Side-chain recognition between a minibinder and BamD

The surface that the binder covered on BamD, a bacterial outer membrane protein assembly factor, was mostly helical. It was lined with tyrosines, interspersed with methionine, tryptophan and aliphatic side chains, and dotted with charges.

Target sequence: MQKHYLKIGGTLVLLLATACSDKEKPYVERPATDLYMEGYRNIIKNDYKDASESFDEVERQHPYSDWATRGQLMSAYANYLNGDYDKGLATLEAFIQLHPGYKHIDYAYYLKGLCYYDRILTVTRDQKSTYEALNALQAVVKKFPDTKYGRDAQLKMDLVYDHLAGKEMNVGRYYMKHGLYLAAINRFQVVIDAYQRTTHVPEALHRLVECYLAVGLKKEAQSVAAVLGHNFPGNEWYGDSYLLLKGEDLRPEWIKMEEGSWLGRLMNMKVF

Starting binder, 68 residues: MSFKENIEKEFEELKKTRRFKKLSPESQEKVKRRLEELAEGAKSDKFADFAEYIVEDAYEVAKEEEER

Modelled complex:
């Protein structure tokens, strides 16, 4: 009877403690800096989920510490490294709202841009996801233009535009190969209209010269070649357009076009 | 620049500061070791431009640990 009482009481306590501790992390109060550095140690071990949990624990145990504010940002960073972009975005949106004056708020906006940008690369690139990333990156450029974050955000926007323009170029070239010159013209016009700062613009202008010649629109071909030569005089695509026109006894030439036409608007643009 | 290169650059700038030189030799070495481990463990250069804030955090953690 006595021995069974002690064993039953001890066994009950041990079983409850074992059952509770086996499935859940023990809640142990620790200094804010110890929890914070555990997050960093987990990052270097590539344990990004555990890193975010360690950083979140800083806020849970020390909600008024400056380390809790830093931990929120680092938790979003760990989620970004883990490829958990939606969780990272939710944390960053709350962080920016709660801490708009934080000394590293520029990084919070930049990391938000990175989450959207890298999310494009991991899901089917659709129009919505692409515009979300461009919008977030544009916010970094507008708010922090003279920082390394603003410069990198601009670079990433340029890369997205170059990729989109490259897809239009591929479709346009496919149409040309199959003799569908009017369809090709429409695609190359999109590159000029929507992606005018991309590296694809010189080729798009040359391909327009080719398409206009193919459909017998010689004045249009000469005008596009003049635009190409004016804006990109050293570019190899201008050389190709020049030689192509010369073979037809034509030259690049500013020919007045109807101002409401696409070519009329292009010839009046100053931004190339 | 790579993440490692940016960490090294930012750490070299930190080492020149009076605030870093006021740390104990043990705390200075702790900052160095933590930054080296982070730079060597990184899988990519995705956070290369975050290096400035990582170096600052490593300093401030070591300072607070020294004071407690």
């Amino acid at each position: 009877m006595q021995k069974h009482y002690l064993k039953i009481g001890g066994t009950l306590v041990l079983l409850l403690a074992t059952a509770c501790s086996d499935k859940e992390k023990p809640y142990v109060e620790r200094p804010a800096t110890d929890l914070y550095m555990e997050g960093y140690r987990n990052i270097i071990k590539n344990d990004y989920k555990d890193a975010s949990e360690s950083f979140d624990e800083v806020e849970r145990q020390h909600p008024y510490s400056d380390w809790a504010t830093r931990g929120q940002l680092m938790s979003a960073y760990a989620n970004y490294l883990n490829g958990d972009y939606d969780k990272g975005l939710a944390t960053l949106e709350a962080f920016i709202q709660l801490h708009p004056g934080y000394k590293h708020i520029d990084y919070a906006y930049y990391l938000k841009g990175l989450c959207y940008y890298d999310r494009i690369l991991t899901v089917t690139r659709d129009q919505k996801s692409t515009y979300e990333a461009l919008n977030a990156l544009q916010a970094v450029v507008k708010k922090f233009p003279d920082t390394k974050y603003g410069r990198d955000a601009q670079l990433k926007m340029d890369l997205v535009y170059d990729h989109l323009a490259g897809k239009e170029m591929n479709v346009g070239r496919y149409y040309m190969k199959h003799g569908l010159y009017l369809a090709a013209i429409n695609r190359f016009q999109v590159v000029i209209d929507a992606y005018q700062r991309t590296t694809h613009v010189p080729e798009a202008l040359h391909r327009l010269v080719e398409c206009y010649l193919a459909v017998g629109l010689k004045k249009e071909a000469q005008s596009v070649a003049a635009v190409l030569g004016h804006n990109f005089p050293g570019n190899e695509w201008y050389g190709d357009s020049y030689l192509l026109l010369k073979g037809e006894d034509l030259r690049p030439e500013w020919i007045k076009m109807e101002e409401g036409s696409w070519l009329g608007r292009l010839m009046n643009m100053k931004v190339f | 620049m790579s993440f490692k290169e940016n960490i090294e650059k930012e750490f070299e700038e930190l080492k020149k500061t009076r605030r870093f030189k006021k740390l104990s030799p043990e705390s200075q070495e702790k900052v160095k070791r933590r930054l080296e481990e982070l730079a060597e463990g990184a899988k990519s250069d995705k956070f290369a431009d975050f290096a400035e804030y990582i170096v600052e955090d490593a300093y401030e953690v070591a300072k607070e640990e020294e004071e407690r």

The binder met this surface mainly through its third and fourth helices and the loop between them. All structures and outcomes described here were computed, and no affinity was measured. Each step introduced mutations into the template, the best binder so far. Mutated residues always belong to the binder, and their contact partners to the target.

The first step was L38→R/I54→Q. L38, in helix 3, had rested against target Y40 and I44, while I54, in helix 4, had grazed Y40. Carrying these mutations, the binder was predicted to bind about as well as the template, which was retained. R38 hydrogen-bonded to Y40 and Q54 lay against it, perhaps offsetting the lost contact with I44.

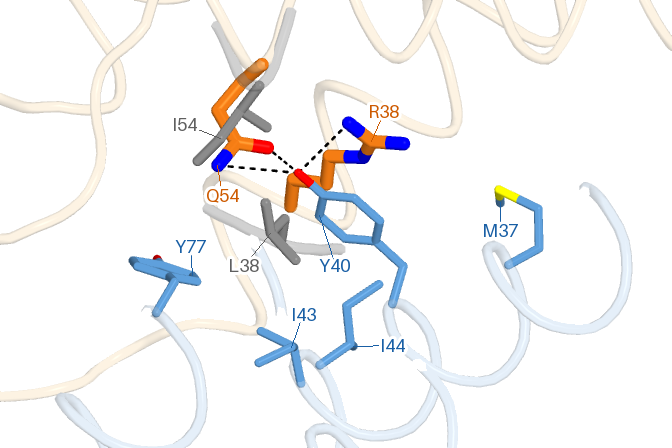
L38→R/I54→Q near target Y40 and I44, with old side chains gray, new ones orange and target residues blue. Dashes in these pictures mark polar contacts in a single prediction; only those that persist from model to model count as bonds in the text.

In L38→N/K43→F, the same leucine changed along with loop residue K43, a neighbor of target N46. Checked in silico, the pair looked like a wash and was dropped. F43 reached target Y40, I43 and Y77, but N38 only brushed I44 and binder F50 left Y77, suggesting an even exchange of packing.

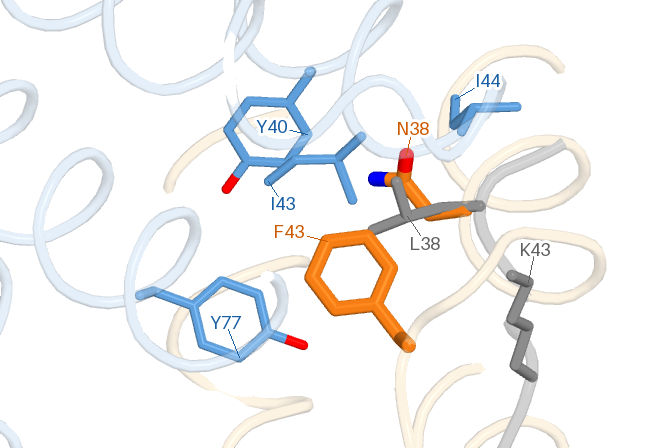
L38→N/K43→F near target Y40, I43, I44 and Y77, with the old binder laid onto the new pose.

D49→L/E64→A altered helix 4. D49 had touched target Y149, close to the like charge of D152; E64 had met T33 and hydrogen-bonded to W67. Against the template, the computed verdict was better, and this variant became the template. L49 kept the backbone hydrogen bond to Y149 and nestled among Y110, K148, Y149 and D152, while A64 still touched W67. Replacing repulsion with packing probably helped, although the mutations were not tested separately.

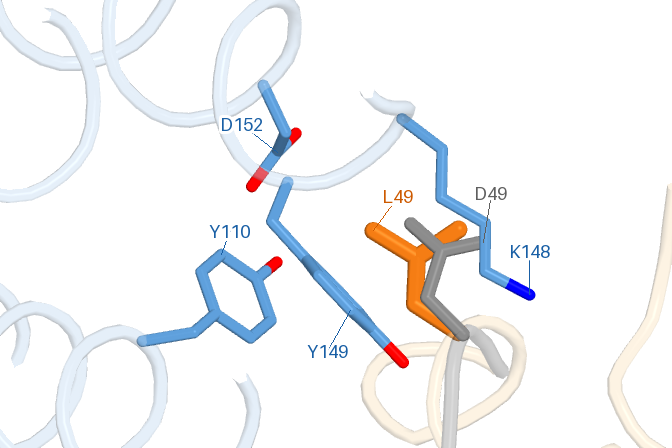
D49→L among target Y110, K148, Y149 and D152.

Next came L38→N/Y53→F/E60→A/R68→I. L38 had covered target Y40, I43 and I44. In helix 4, Y53 had sat among L73, M74, H104 and Y107, and E60 against R70; terminal R68 had bonded to T33 and D34. When it came to these mutations, predicted binding got worse, and the template stood. F53 preserved the ring's packing, but N38 kept only I44, A60 scarcely reached the target and I68 disengaged. The accumulated losses may have been responsible.

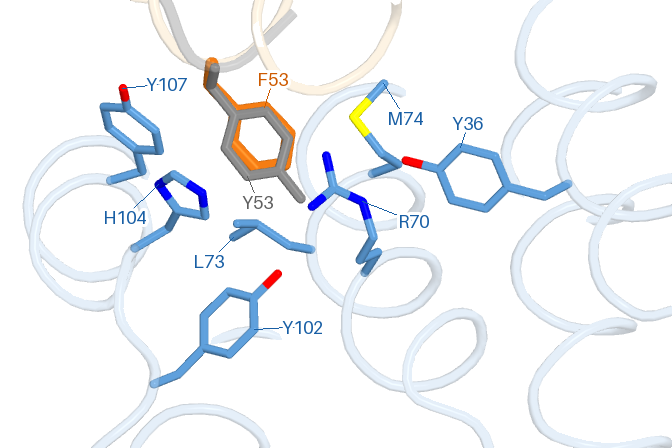
Y53→F beside target L73, M74, H104 and Y107.

L38→M/K46→L/V61→A/A64→E revisited positions 38 and 64 and changed two others. Loop residue K46 had touched target Y80 and formed a salt bridge with D118; V61, in helix 4, had fitted against Y36, M37 and W67. With these mutations, the binder was essentially unchanged in modelled binding, so none was kept. M38 and A61 maintained nonpolar contacts, L46 found L81 and a backbone hydrogen bond to Y77, and E64 regained its bond to W67, plausibly balancing the lost salt bridge.

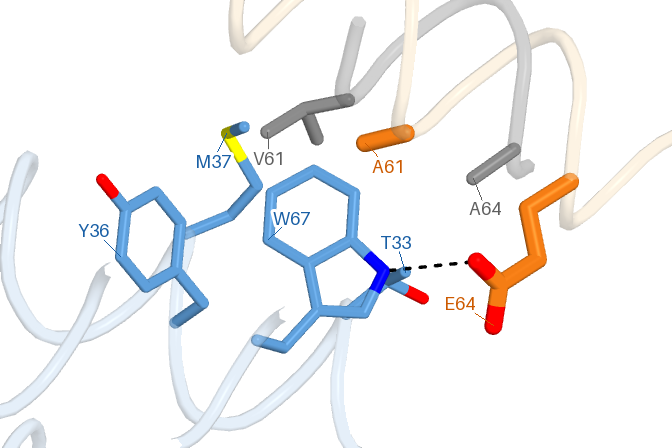
V61→A/A64→E beside target T33, Y36, M37 and W67.

Q28→Y/L38→D/A51→I/Y53→R combined two helical positions lacking steady target contact, 28 and 51, with the leucine on target Y40 and the tyrosine beside M74. In silico, this looked like a large downgrade and was discarded. No reliable bound arrangement emerged, so contacts could not explain the result. Placing charges on two largely nonpolar patches was one possible cause.

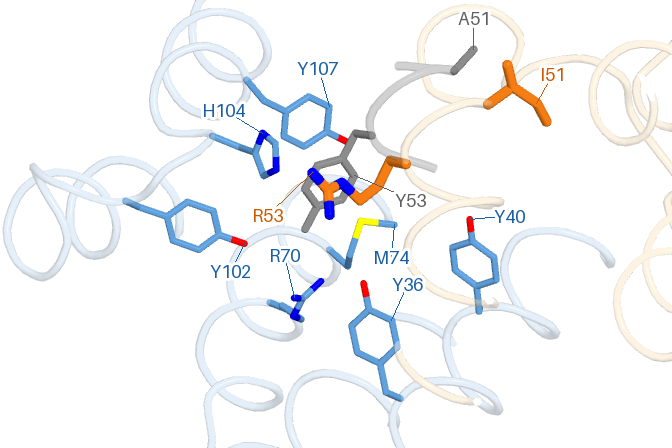
A51→I/Y53→R with target R70, M74, H104 and Y107.

L38→E/L49→R replaced the leucines facing target Y40 and I44 at one site and Y110 and Y149 at the other. The prediction came out worse than for the template, which remained. E38 made only glancing contacts, and R49 retained Y110 alone. Although arginine might have complemented target D152, no salt bridge appeared, suggesting that this site valued fit over charge.

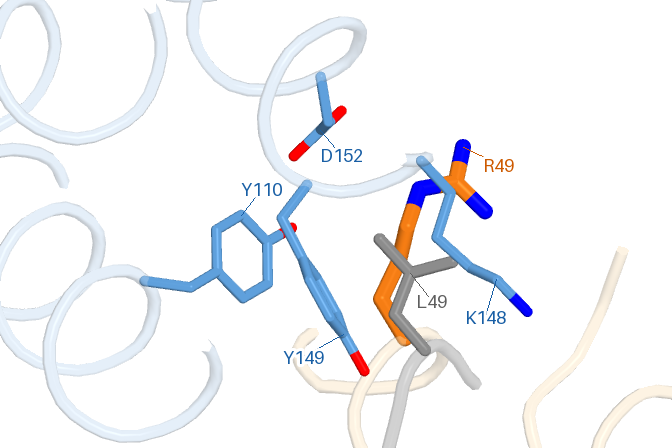
L49→R among target Y110, K148, Y149 and D152.

The following step was E10→W/E37→S/F47→E/I54→L. E10, in helix 1, had lacked a steady partner; E37, in helix 3, had touched target I44. Loop residue F47 had covered Y77, Y80 and L81, and I54 had skimmed Y40 and Y77. Here predicted binding got better, and all four mutations entered the template. L54 settled against M74 and Y77, S37 kept I44, E47 kept Y77 and L81, and W10 grazed K148. Closer packing at 54 may have contributed, but no mutation could be credited alone.

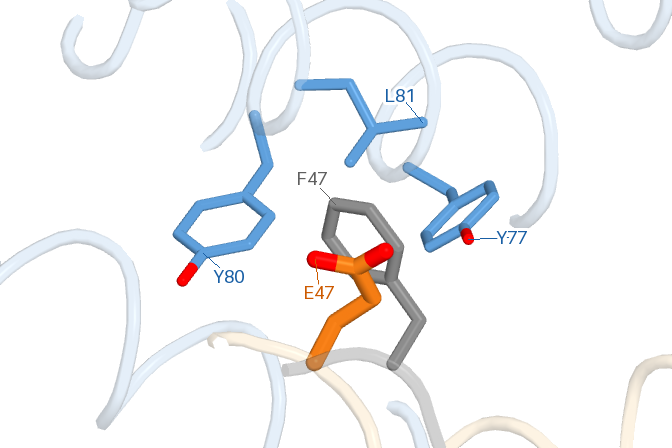
F47→E beside target Y77, Y80 and L81.

L54→I/R68→E changed that leucine on target M74 and Y77 and reversed the charge paired with target D34. Bearing both, the binder was about level with the template in expected binding and did not replace it. I54 held the same partners, and E68 hydrogen-bonded to T33 without the salt bridge. Neither the choice of isomer nor the terminal ion pair seemed important.

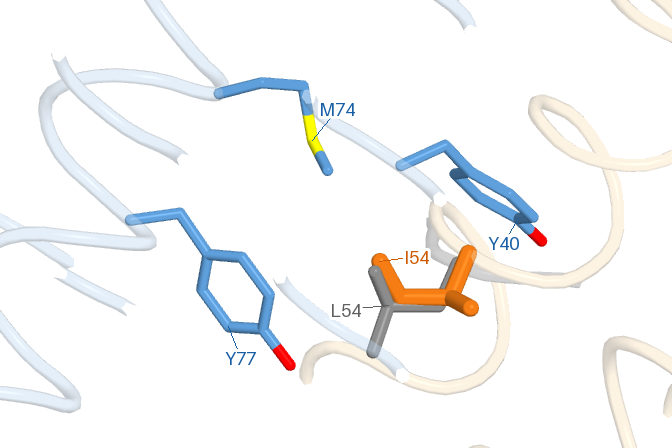
L54→I beside target Y40, M74 and Y77.

K43→P/S44→D/F50→H/L54→I spanned the loop and helix 4. K43 had touched target N46, S44 nothing consistently, F50 Y77 and Y107, and L54 M74 and Y77. The calculation suggested a draw, leaving the template in place. P43 met Y48, D44 stayed free and I54 kept its partners. H50 added Y80 and a hydrogen bond to Y107, while binder E47 shifted toward target K156 and binder L49 lost its backbone bond. Gains and losses apparently cancelled.

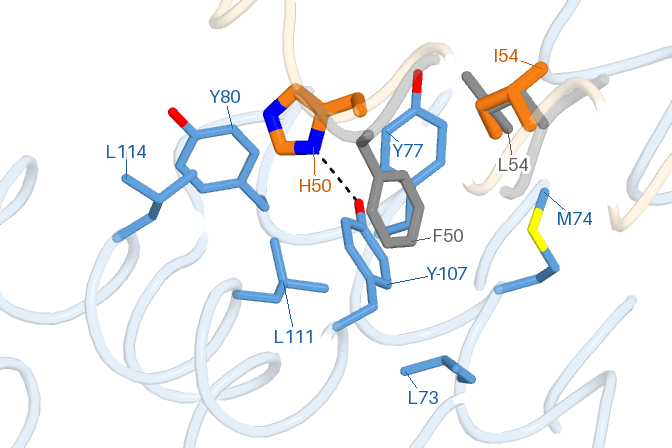
F50→H/L54→I near target M74, Y77, Y80 and Y107.

K46→E/V61→D put acids in place of the lysine paired with target D118 and the valine against Y36, M37 and W67. Relative to the template, the computed result was far worse, and the pair was rejected. E46 formed a salt bridge with K156 and D61 another with R70, but D61 no longer covered M37 or W67. The new ion pairs probably could not repay the lost contacts and the cost of stripping water from a carboxylate.

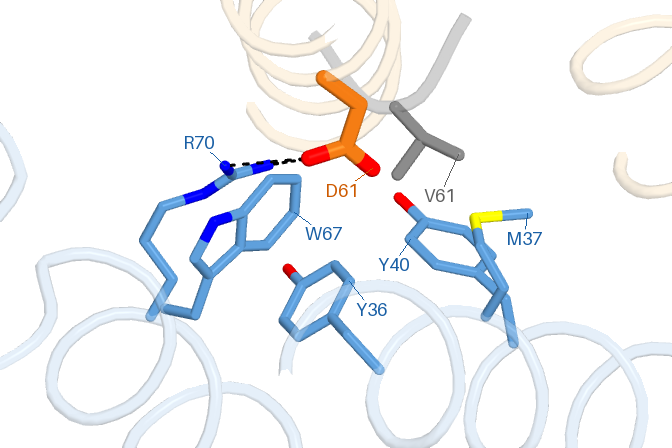
V61→D among target Y36, M37, W67 and R70.

L49→D/L54→I/D57→E/V61→P ran along helix 4, changing the nonpolar residues on target Y149, M74 and W67, together with D57, which had hydrogen-bonded to Y36 and paired with R70. For this set, predicted binding got much worse, and the template stayed. D49 again faced the negative D152, and E57 lost the salt bridge. I54 and P61 retained the earlier packing, though proline, lacking an amide hydrogen, may have strained the helix.

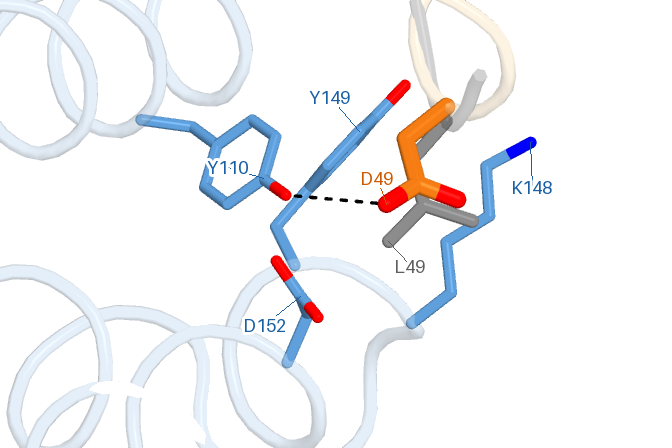
L49→D among target Y110, K148, Y149 and D152.

In R34→S/L35→V/F50→M/L54→V, helix 3 residues R34 and L35 had respectively spanned target M37, Y40 and I44 and brushed Y40; F50 and L54 had shared Y77. So mutated, the binder was greatly impaired in modelled binding and was set aside. S34 hardly reached the surface, V35 made no lasting contact and V54 lost M74, although M50 still lay among tyrosines. Shortening several side chains together probably left the interface underfilled.

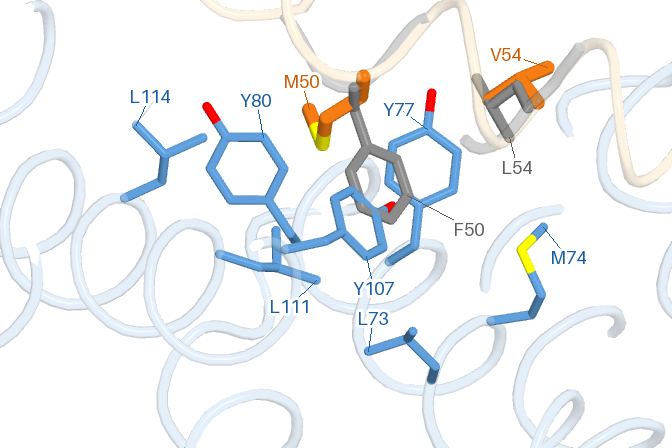
F50→M/L54→V near target M74, Y77, Y80 and Y107.

F3→W/K46→L changed a helix 1 residue with no steady partner and the lysine on target Y80 and D118. Examined computationally, it looked like a severe downgrade and was not adopted. W3 grazed Y77, L46 made only faint contacts, and binder G41 lost its backbone hydrogen bond to target N46. Since K46→L had been tolerated in another combination, the missing salt bridge seemed an incomplete explanation; the larger ring may also have disturbed the binder's fold.

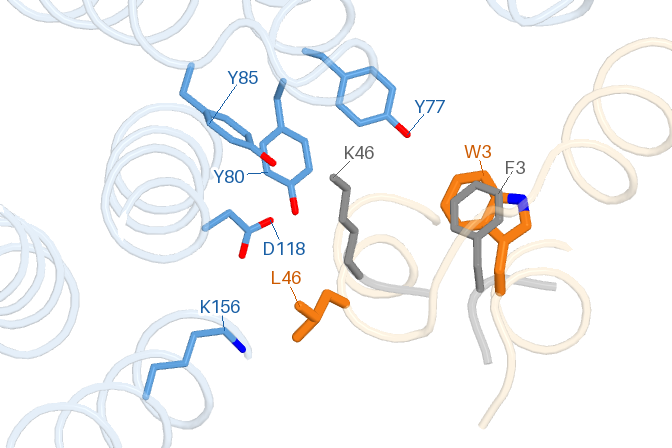
F3→W/K46→L near target Y77, Y80, D118 and K156.

Y53→W/D57→W enlarged the ring beside target H104 and the acid paired with R70. Against the template, the prediction was far worse, and neither mutation was kept. Both tryptophans found packing, including against M74, but the H104 contact and R70 salt bridge disappeared, and binder L49 parted from target Y149. Their bulk probably shifted helix 4 from its seat.

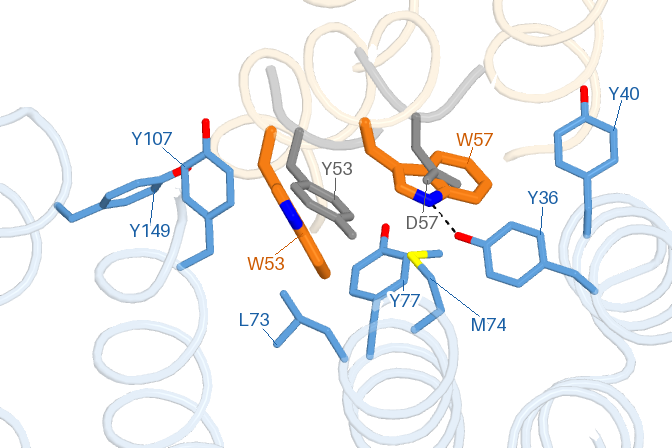
Y53→W/D57→W among target Y36, Y40, M74, Y77 and Y107.

R34→L/R68→Q removed two arginines, one lying across target M37, Y40 and I44, the other bonded to T33 and D34. With this pair, expected binding got better, giving a new template. L34 rested on M37 and Y40, binder L54 gained Y40, and Q68 had no stable contact. Leucine plausibly suited this nonpolar patch better than a charged side chain, though its effect was not isolated.

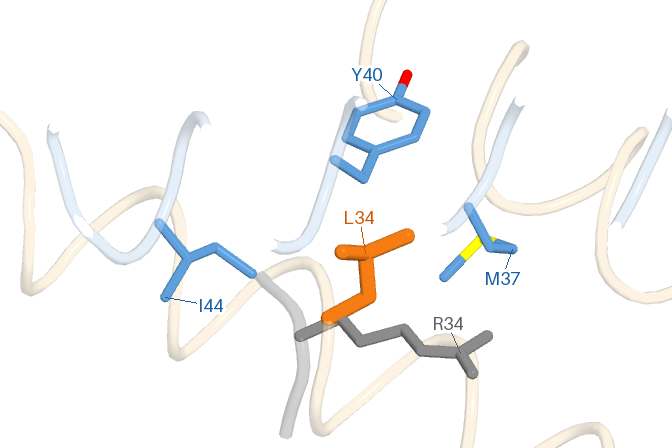
R34→L beside target M37, Y40 and I44.

E47→I/L54→D changed the glutamate on target Y77 and L81 and the leucine on Y40, M74 and Y77. Carrying both, the binder was about unchanged in predicted binding, and the template was retained. I47 kept the same partners, while D54 exchanged packing for a hydrogen bond to Y40. That bond, or the more hydrophobic residue at 47, may have compensated.

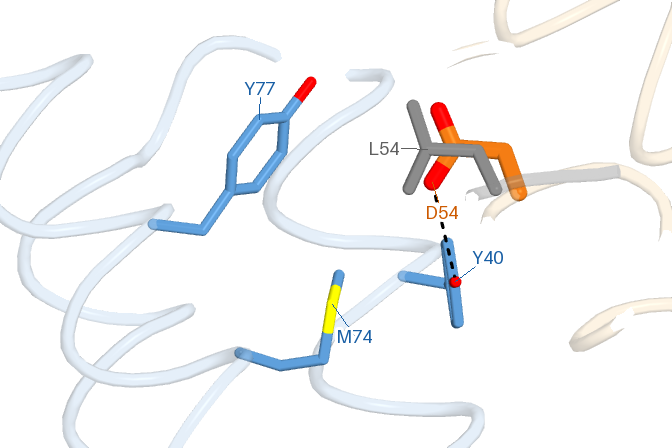
L54→D beside target Y40, M74 and Y77.

S37→E/V55→A altered the serine against target I44 and a helix 4 valine without steady target contact. Checked in silico, it looked like a downgrade and was dropped. E37 kept I44 and gained a salt bridge to R41, and A55 grazed Y40. Binder L54 traded its packing on Y40 for a backbone hydrogen bond, and binder D57 lost its bond to that tyrosine. This rearrangement may have outweighed the added ion pair.

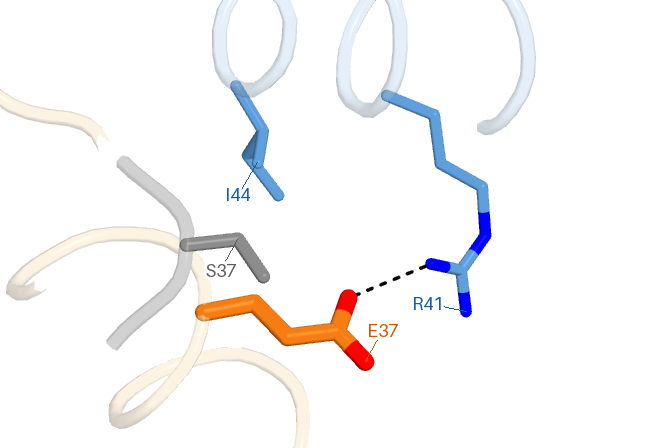
S37→E beside target R41 and I44.

The best design in the series was therefore the template established by R34→L/R68→Q. It carried E10→W/R34→L/E37→S/F47→E/D49→L/I54→L/E64→A/R68→Q and ranked far above the start in predicted binding, with a confidently modelled interface.

Final binder: MSFKENIEKWFEELKKTRRFKKLSPESQEKVKRLLESLAEGAKSDKEALFAEYLVEDAYEVAKAEEEQ

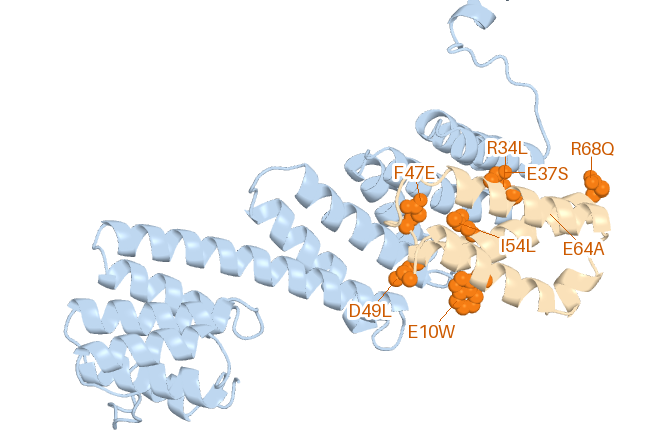
The final complex, with BamD pale blue, the binder pale orange and side chains that differ from the start as orange spheres.

The predictions favored a binder whose fourth helix carried the interface with closely fitted side chains: leucine at 49 against target Y110 and Y149, a ring at 50 by Y77 and Y107, tyrosine at 53 by M74 and H104, aspartate at 57 for Y36, Y40 and R70, and a small nonpolar residue at 61 by M37 and W67. In helix 3 they favored leucines at 34 and 38 over target Y40, with serine at 37, and in the loop lysine was the safest choice at 46. Binder positions 43, 47, 54 and 68 accepted varied chemistry.

Because mutations came in groups, the warnings were also inferences. The predictions disfavored variants with a charge at binder position 49, an acid at 38 or 61, proline at 61, paired tryptophans at 53 and 57, or several interface residues shortened together. New salt bridges did not rescue designs that gave up packing on BamD's aromatic surface.